# Designing an antibody Fv against Azospirillum bacteriohemerythrin

The target was bacteriohemerythrin from Azospirillum: MPYIIWRSRMSVGIERIDEDHKQMIRCVNDLDTAINQAVYDPRLTAQTLLSLCQYTKSHFDREEMLMRAVEYPDFAVHKHQHDTARAMLQDICESFMQAPEKAVAERIYKFAADWLVQHILIADMKMVPHIVGTATPAPALAPVPSAVS

The starting Fv, with its heavy chain (HC) and light chain (LC) each numbered sequentially: VH: DVQLQESGPSLVKPSQTLSLTCSVTGDSKTSNYWSWIRKFPGNRLEYMGFVDNEDVTLYNPSLKSRISITRDTSKNQYYLDLNSVTTEDTATYYCANNRLEYWGQGTLVTVSA VL: DIVLTQSPATLSVTPGNSVSLSCRASQSVSEFLHWYQQKSHESPRLLIKYAEKRVSGIPSRFSGSGSGTDFTLSINSVETEDFGMYFCQQDYSSNPTFGGGTKLEIK

Computed backbone of the complex, before any changes:
């Protein structure tokens, strides 16, 4: 039932990370939708779950790269949270593959809505001052500005 | 299946460094932390810390001035060094995978003069 | 540190009867609570992960329940091989901790 709406206060100020969060929120909402269809479709649910797992992995990988680059002081603690979630997601996905029942999908939705979204909004926000506030602006030696998408 | 085995001295003198090796065999292609845990006389378990596949470490705050956990991926071995030991470090030492699903047999280390 | 308090410290039971072991966390650990059995001179053996998921190979008489701060390990129809120590463990925080254990012994 809970539907998650992206709000500007959820932004961490980094476009690539915000896009990951938007995609993860979209996947959680799509999973809610897939579970509540009049006719339960385990294939649609599996596609949505795979997307959630892929964006979660990409998000964690991207954050870990960023935290290393800025020497984030709580990197090991934050990475531990990611690795704990990776392990639980793997376990839940294996359970769904063995028994692709609606009840298993509902458990995945609850985990994603309760833990992953909360991790994004709380733990990821803690790193923002260390990335934005402490970074020295790189020289503007970027490729041709503008003309491309 | 993953199998772990601890090795090292069974007796260490106070003020010295306790050094143990964890040898890991079996398929470990998944991302894993490798942990050290000890059990004191009286059945109290204490998590000591881990090292992961990217050399990230986290240590129990009570030990962080004395502990080092390292690895040698070419040998699939993981090491515990605990400096400046006292008799209170007498315990059975275990290595385990990151979710503590697979444990070694344990090795008793006695710290005594 | 998150403190895990197990009760009772010792539980005496006649084989065939059922028991429940309690683990209470000083703050929420969500579902990141795991149960271990350790018999004398053996390594700990993982029984239940994530509060309620029985590990492959663990008999169905073992079950777990709970979330947040209050967790229970249930053993239906205790067998003689079940006597030993039982520990809960949390890995919600970056410093995992164990409970003090419950000794399950024959009555």
């Amino acid at each position: 039932m809970p539907y998650i709406i992206w709000r500007s206060r959820m932004s961490v100020g980094i476009e690539r990370i915000d896009e990951d969060h938007k995609q993860m929120i979209r996947c959680v909402n799509d999973l809610d939708t897939a579970i509540n269809q009049a006719v339960y479709d385990p294939r649609l649910t599996a596609q949505t779950l795979l997307s959630l797992c892929q964006y979660t992995k990409s998000h964690f990988d991207r954050e870990e790269m960023l935290m290393r680059a800025v020497e984030y002081p709580d990197f090991a603690v934050h990475k531990h949270q990611h690795d704990t979630a990776r392990a639980m997601l793997q376990d839940i996905c294996e359970s769904f593959m063995q028994a692709p029942e609606k009840a298993v999908a509902e458990r995945i939705y609850k985990f994603a809505a309760d833990w992953l979204v909360q991790h994004i909004l709380i733990a990821d926000m803690k790193m923002v001052p260390h990335i934005v506030g402490t970074a020295t602006p790189a020289p503007a030696l970027a490729p041709v500005p503008s003309a491309v998408s | 299946d993953v199998q772990l085995q601890e090795s090292g001295p069974s007796l260490v003198k106070p003020s010295q460094t306790l050094s143990l090796t964890c040898s890991v065999t079996g398929d470990s292609k998944t991302s894993n932390y490798w942990s050290w845990i000890r059990k004191f006389p009286g059945n109290r378990l204490e998590y000591m810390g881990f090292v992961d596949n990217e050399d990230v470490t986290l240590y129990n705050p009570s030990l962080k001035s004395r502990i080092s956990i390292t690895r040698d991926t070419s040998k699939n071995q993981y090491y515990l060094d605990l400096n400046s030991v006292t008799t209170e470090d007498t315990a059975t030492y275990y290595c385990a995978n990151n979710r503590l699903e697979y444990w070694g047999q344990g090795t008793l280390v006695t710290v005594s003069a | 540190d998150i403190v895990l308090t197990q009760s009772p410290a010792t539980l005496s039971v006649t084989p065939g009867n059922s028991v429940s072991l309690s683990c209470r966390a000083s703050q929420s650990v969500s579902e990141f609570l795991h149960w271990y059995q350790q018999k004398s001179h053996e390594s700990p053996r993982l029984l239940i992960k994530y509060a309620e998921k029985r590990v492959s190979g663990i008999p169905s008489r073992f079950s777990g329940s709970g979330s947040g701060t209050d967790f229970t390990l249930s053993i239906n129809s205790v067998e003689t091989e079940d006597f030993g120590m039982y520990f809960c463990q949390q890995d919600y925080s970056s410093n995992p901790t164990f409970g003090g254990g419950t000794k399950l012994e024959i009555k």

All the structures and outcomes here were computed, so they are predictions that no experiment has checked.

## Round 1: HC Leu58Met and LC Ser94Leu

Of the starting design and the variant with HC Leu58Met and LC Ser94Leu, the better predicted binder was the starting design, by a wide margin.

HC Leu58, in CDR-H2, had rested against the target's Ala76, Val77 and His80, while LC Ser94, in CDR-L3, also touched Val77. With both replaced, the model could not place the antibody reliably. A longer methionine and a bulkier leucine may have crowded the same patch, though neither can be blamed alone. The starting design remained the current lead.

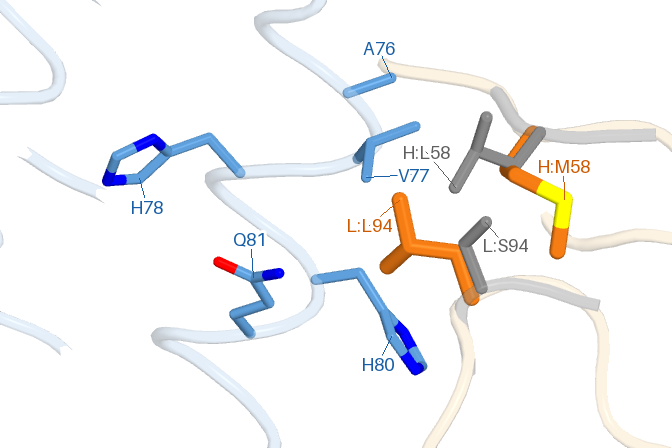
HC Leu58Met and LC Ser94Leu laid onto the earlier design's pose near target Ala76, Val77 and His80, with old side chains in gray, new ones in orange and target residues in blue. Throughout, dashed lines are the polar contacts of just the one model drawn; only those that persist from model to model count as bonds in the text.

## Round 2: LC Glu52Trp

The prediction for LC Glu52Trp was a large gain in binding.

The glutamate, in CDR-L2, had only grazed target Arg107, whereas tryptophan lay against both Arg107 and Ile92. Its broad ring can cover a hydrophobic side chain and lie along an arginine, which probably made better use of this surface.

Nearby, LC Tyr50 gained hydrogen bonds to target Asp91 and the backbone of target Met88. The backbone of the antibody's own LC Asp91 gained one to target His80, while LC Lys53 lost its salt bridge to target Asp91. The variant became the current lead.

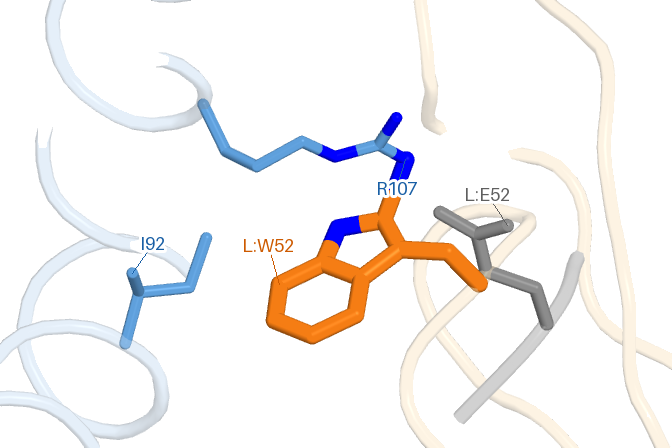
LC Glu52Trp beside target Ile92 and Arg107.

## Round 3: LC Lys53Leu and LC Tyr92His

The variant with LC Lys53Leu and LC Tyr92His was predicted to bind better than the current lead.

In CDR-L2, leucine kept the lysine's contact with target Asp91 but gave up its hydrogen bond to Ser95. In CDR-L3, the tyrosine had leaned on target Trp115, while histidine only brushed His80. Elsewhere, HC Arg99 formed a salt bridge with target Asp91, and LC Tyr50 added a hydrogen bond to the backbone of target Ala87.

The benefit may have come from those neighbors settling into place, but it cannot be assigned to either change. Both were carried forward.

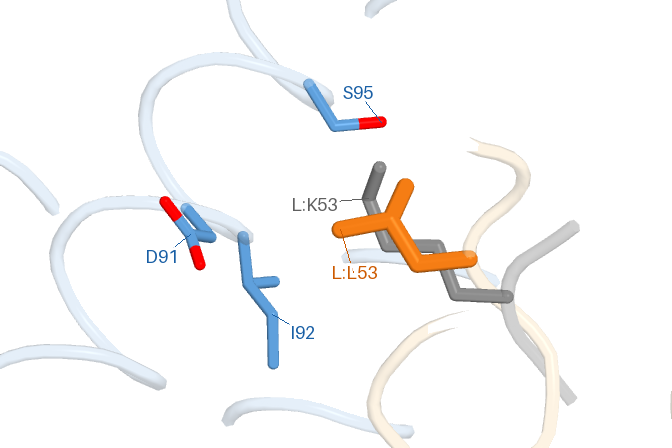
LC Lys53Leu beside target Asp91, Ile92 and Ser95.

## Round 4: LC Glu31Leu

In the model, LC Glu31Leu appeared to be neutral for binding.

This CDR-L1 glutamate had touched target Met88 and formed a salt bridge with Arg107. Leucine kept Met88 and traded the bridge for contact with Phe111, while LC Trp52 slipped off target Ile92. The gains and losses plausibly canceled, and the current lead stayed.

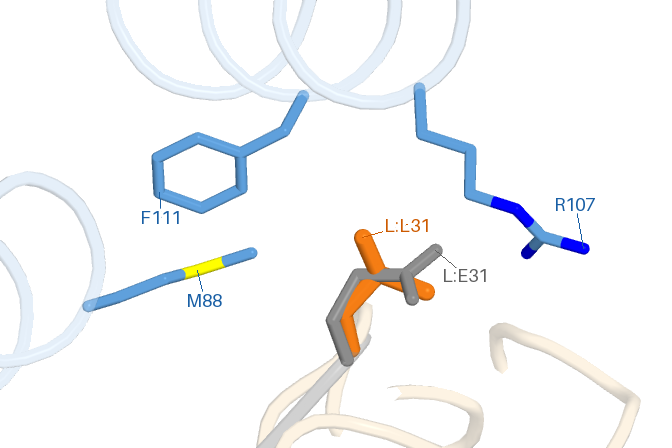
LC Glu31Leu among target Met88, Arg107 and Phe111.

## Round 5: LC Phe32Met and LC Tyr50Ile

Modelled with the target, the variant carrying LC Phe32Met and LC Tyr50Ile seemed a much weaker binder than the current lead.

In CDR-L1, LC Phe32 had covered target Thr84, Met88 and Phe111, and methionine no longer reached Phe111. In CDR-L2, LC Tyr50 had pressed against target Met88 and Asp91 while hydrogen bonding to Asp91 and the backbones of Ala87 and Met88. Isoleucine touched Met88 and Ile92 but made none of those bonds.

Several neighbors also lost contacts, including LC Trp52 with target Ile92. Removing both rings probably loosened the fit around Met88, although their shares could not be separated. Neither change was kept.

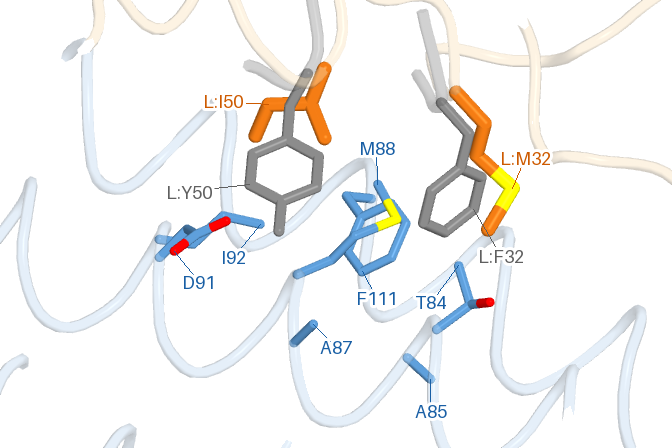
LC Phe32Met and LC Tyr50Ile around target Thr84, Ala87, Met88, Asp91 and Phe111.

## Round 6: LC Leu53Pro

Predicted binding worsened sharply with LC Leu53Pro.

Leucine had sat against target Asp91, but proline made no lasting contact. LC Tyr50 also lost its hydrogen bond to the backbone of target Ala87, and HC Leu58 came off target Val77. Proline restricts the backbone and lacks an amide hydrogen, so it may have distorted CDR-L2 as well as removing a contact. Leucine stayed.

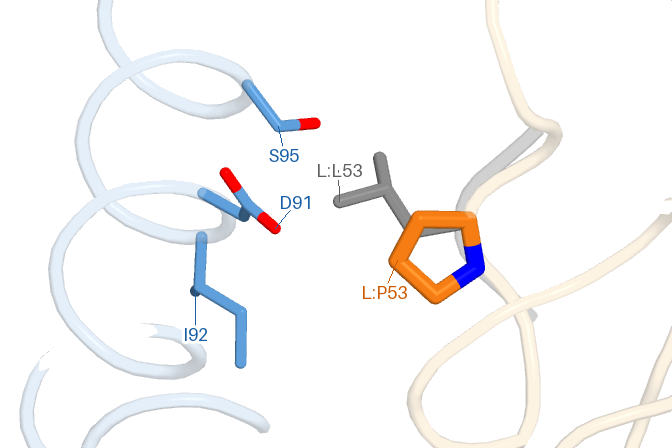
LC Leu53Pro near target Asp91, Ile92 and Ser95.

## Round 7: LC Tyr50Val

Between the current lead and the LC Tyr50Val variant, the model favored the current lead as the better binder.

Valine still touched target Met88 but lost the contact with Asp91 and all of the tyrosine's hydrogen bonds. LC Phe32 picked up target Ala85, while HC Leu58 lost Ala76. Made alone, this change suggested that a small hydrophobic side chain could not replace the tyrosine's reach and polar tip. It was dropped.

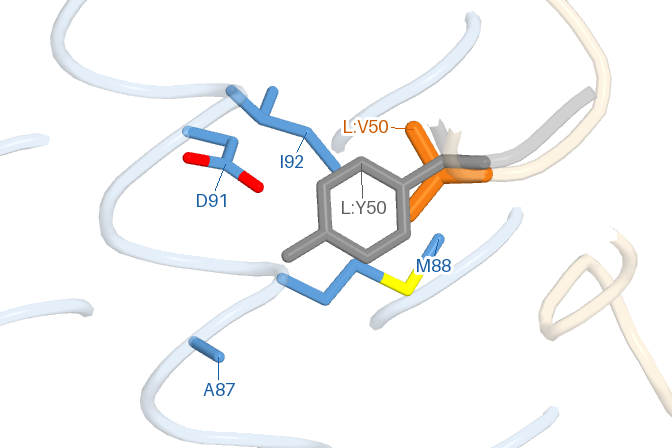
LC Tyr50Val beside target Ala87, Met88, Asp91 and Ile92.

## Round 8: HC Ser31Asp and LC Asp91Ser

The predicted result of HC Ser31Asp with LC Asp91Ser was no real difference in binding.

HC position 31, in CDR-H1, had no stable contact with the target as either residue. In CDR-L3, LC Asp91 had made a backbone hydrogen bond to target His80, whereas serine only skimmed His80 and Thr84. HC Arg99 gained a hydrogen bond to target Gln90 and contact with target Asp91, perhaps offsetting that loss. The current lead was retained.

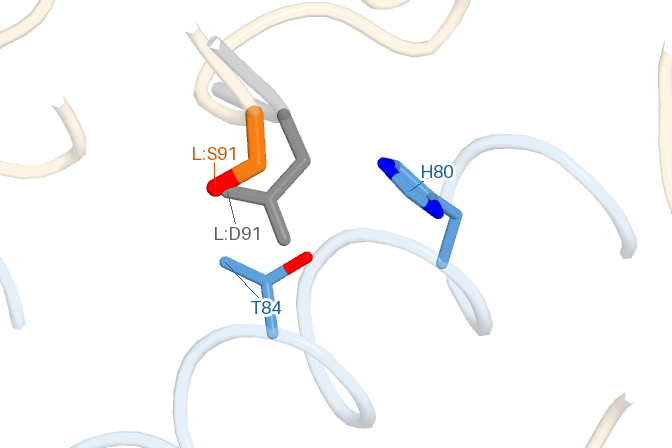
LC Asp91Ser near target His80 and Thr84.

## Round 9: LC Tyr50Lys

The LC Tyr50Lys variant was predicted to bind far worse than the current lead.

Lysine might in principle have paired with target Asp91, but the model found no dependable arrangement for the complex. A flexible, charged chain was probably a poor substitute for a ring that lay against target Met88 and presented a hydroxyl to nearby polar groups. Tyrosine stayed.

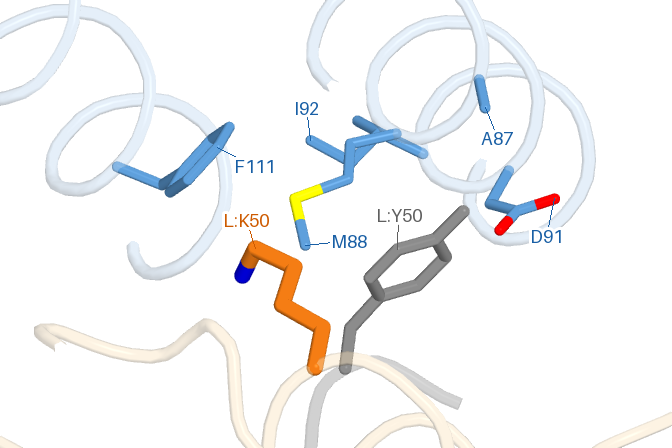
LC Tyr50Lys near target Ala87, Met88, Asp91, Ile92 and Phe111.

## Round 10: HC Leu58Tyr

According to the model, HC Leu58Tyr appeared to compromise binding severely.

Leucine had fitted against target Ala76, Val77 and His80, while tyrosine held no consistent contact at all. Together with round 1, this suggested a patch suited to leucine's compact, branched shape, with little tolerance for longer side chains. The change was discarded.

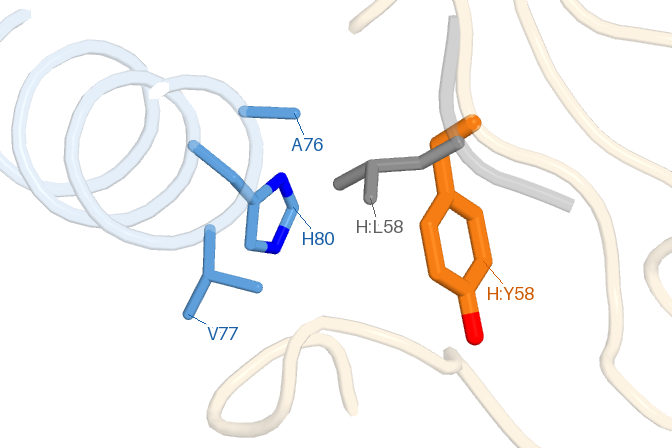
HC Leu58Tyr near target Ala76, Val77 and His80.

## Round 11: HC Tyr33His

In the modelled complex, the HC Tyr33His variant looked like a stronger binder than the current lead.

The CDR-H1 tyrosine had hydrogen bonded to target Lys79 and Asp83 and rested on Asp83. Histidine made only glancing contact with Asp83. Elsewhere, LC Glu31 gained contact with target Phe111, and HC Glu101 no longer sat close to the like-charged target Asp91. However, HC Arg99 lost its salt bridge to that aspartate, and HC Glu54 moved near another acid, target Glu64.

These mixed shifts did not clearly explain the improvement. The variant became the current lead.

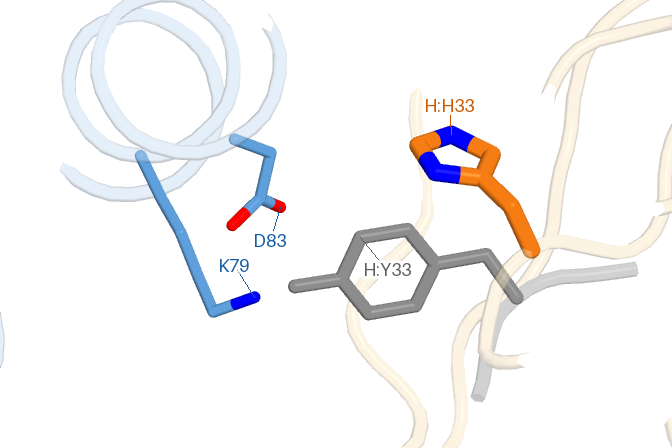
HC Tyr33His beside target Lys79 and Asp83.

## Round 12: LC Ala51Val

Predicted binding held steady with LC Ala51Val.

Alanine and valine alike made only marginal contact with target Arg107. This CDR-L2 position apparently had room for a little more bulk but nothing to gain from it, and the current lead kept its alanine.

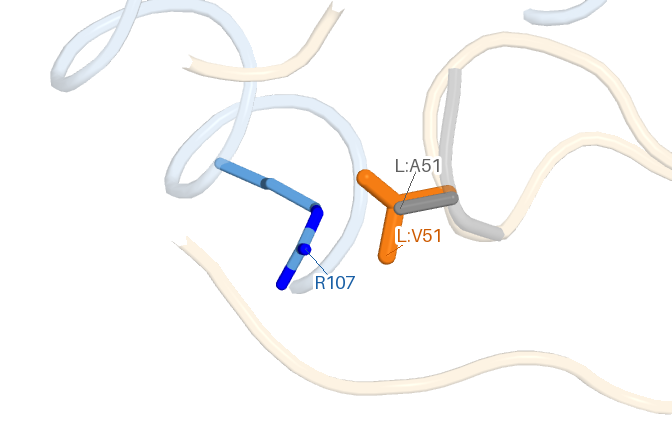
LC Ala51Val near target Arg107.

## Round 13: LC Phe32Tyr

Of the current lead and the LC Phe32Tyr variant, the current lead was expected to bind better.

Tyrosine touched the same target residues as phenylalanine: Thr84, Met88 and Phe111. The losses came around it, as LC Glu31 left target Phe111, LC Trp52 left Val104, and the framework residue LC Gly66 lost its backbone hydrogen bond to Arg107. The added hydroxyl may have been awkward to fit into this largely hydrophobic spot, nudging the light chain aside. Phenylalanine stayed.

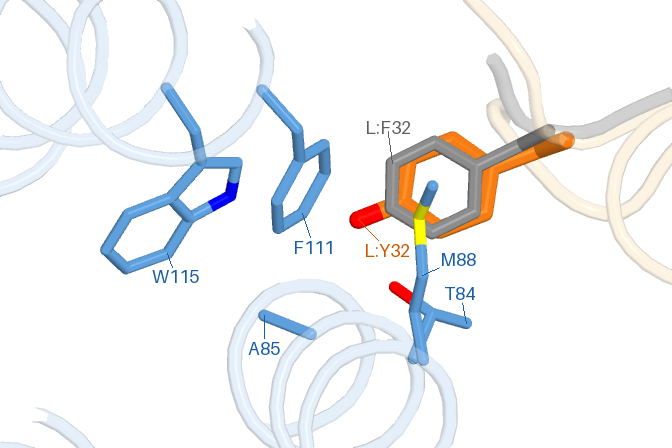
LC Phe32Tyr among target Thr84, Met88, Phe111 and Trp115.

## Round 14: HC Arg99Glu and LC Tyr50Phe

For HC Arg99Glu with LC Tyr50Phe, the model called a large loss of binding.

The CDR-H3 arginine had only just reached target Ala87. Glutamate made firmer contact there but put a negative charge near target Asp91. Phenylalanine at LC position 50 lay against target Ala87, Met88 and Asp91, yet without a hydroxyl it lost the tyrosine's hydrogen bonds.

HC His33 gained a hydrogen bond to target Asp83 and LC Phe32 reached Trp115, apparently without making up the difference. Charge repulsion, the missing hydroxyl or both could have been responsible. Neither change was kept.

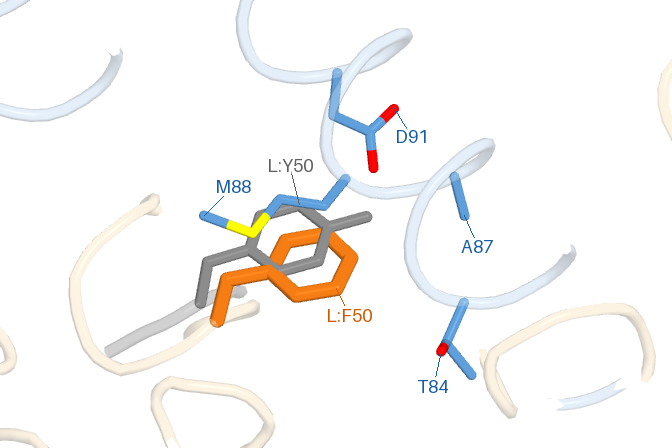
LC Tyr50Phe beside target Thr84, Ala87, Met88 and Asp91.

## Round 15: LC Glu31Met

The LC Glu31Met variant was predicted to bind on par with the current lead.

Methionine preserved the contacts with target Met88 and Phe111 but gave up the salt bridge to Arg107, and LC Gly66 lost its hydrogen bond to that arginine. As in round 4, a hydrophobic side chain seemed to serve about as well as the charged one. Glutamate stayed.

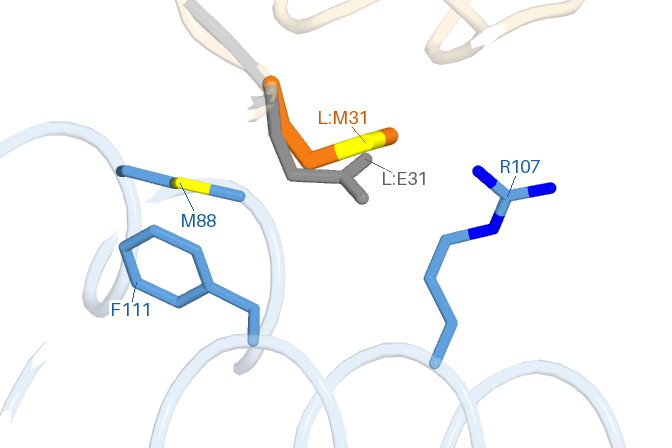
LC Glu31Met among target Met88, Arg107 and Phe111.

## The best design

The best design was the one from round 11, carrying LC Glu52Trp, LC Lys53Leu, LC Tyr92His and HC Tyr33His. It had a confidently modelled interface and was predicted to bind far better than the starting Fv.

Its sequence: VH: DVQLQESGPSLVKPSQTLSLTCSVTGDSKTSNHWSWIRKFPGNRLEYMGFVDNEDVTLYNPSLKSRISITRDTSKNQYYLDLNSVTTEDTATYYCANNRLEYWGQGTLVTVSA VL: DIVLTQSPATLSVTPGNSVSLSCRASQSVSEFLHWYQQKSHESPRLLIKYAWLRVSGIPSRFSGSGSGTDFTLSINSVETEDFGMYFCQQDHSSNPTFGGGTKLEIK

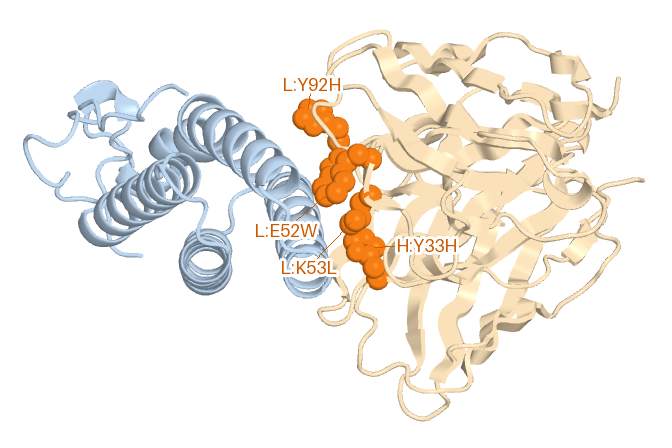
The whole final complex, with the target in pale blue, the antibody in pale orange and the side chains that differ from the start as orange spheres.

## What this target wants from a binder

The predictions favored aromatic light-chain residues on the helical surface around target Met88. LC position 50 wanted tyrosine, which combined contact with Met88 and hydrogen bonds to target Asp91 and the nearby backbone. Every variant that replaced it fared worse. LC position 32 preferred phenylalanine against target Thr84, Met88 and Phe111. Tryptophan at LC position 52, which ended up covering target Ile92, Val104 and Arg107, gave the largest predicted gain.

Leucine suited LC position 53, beside target Asp91, and HC position 58, against target Ala76, Val77 and His80. Histidine was favored over tyrosine at HC position 33, for unclear reasons, while LC positions 31 and 51 tolerated the alternatives tried. Salt bridges from HC Asp52 to target Lys79, HC Glu54 to target Arg68 and LC Lys49 to target Asp91 were present at both start and finish, but were never tested.

The predictions argued against proline at LC position 53, tyrosine at LC position 32 or HC position 58, and valine or lysine in place of LC Tyr50. With less certainty, since the evidence came from paired changes, they also discouraged extra bulk near target Val77 and an added negative charge beside target Asp91.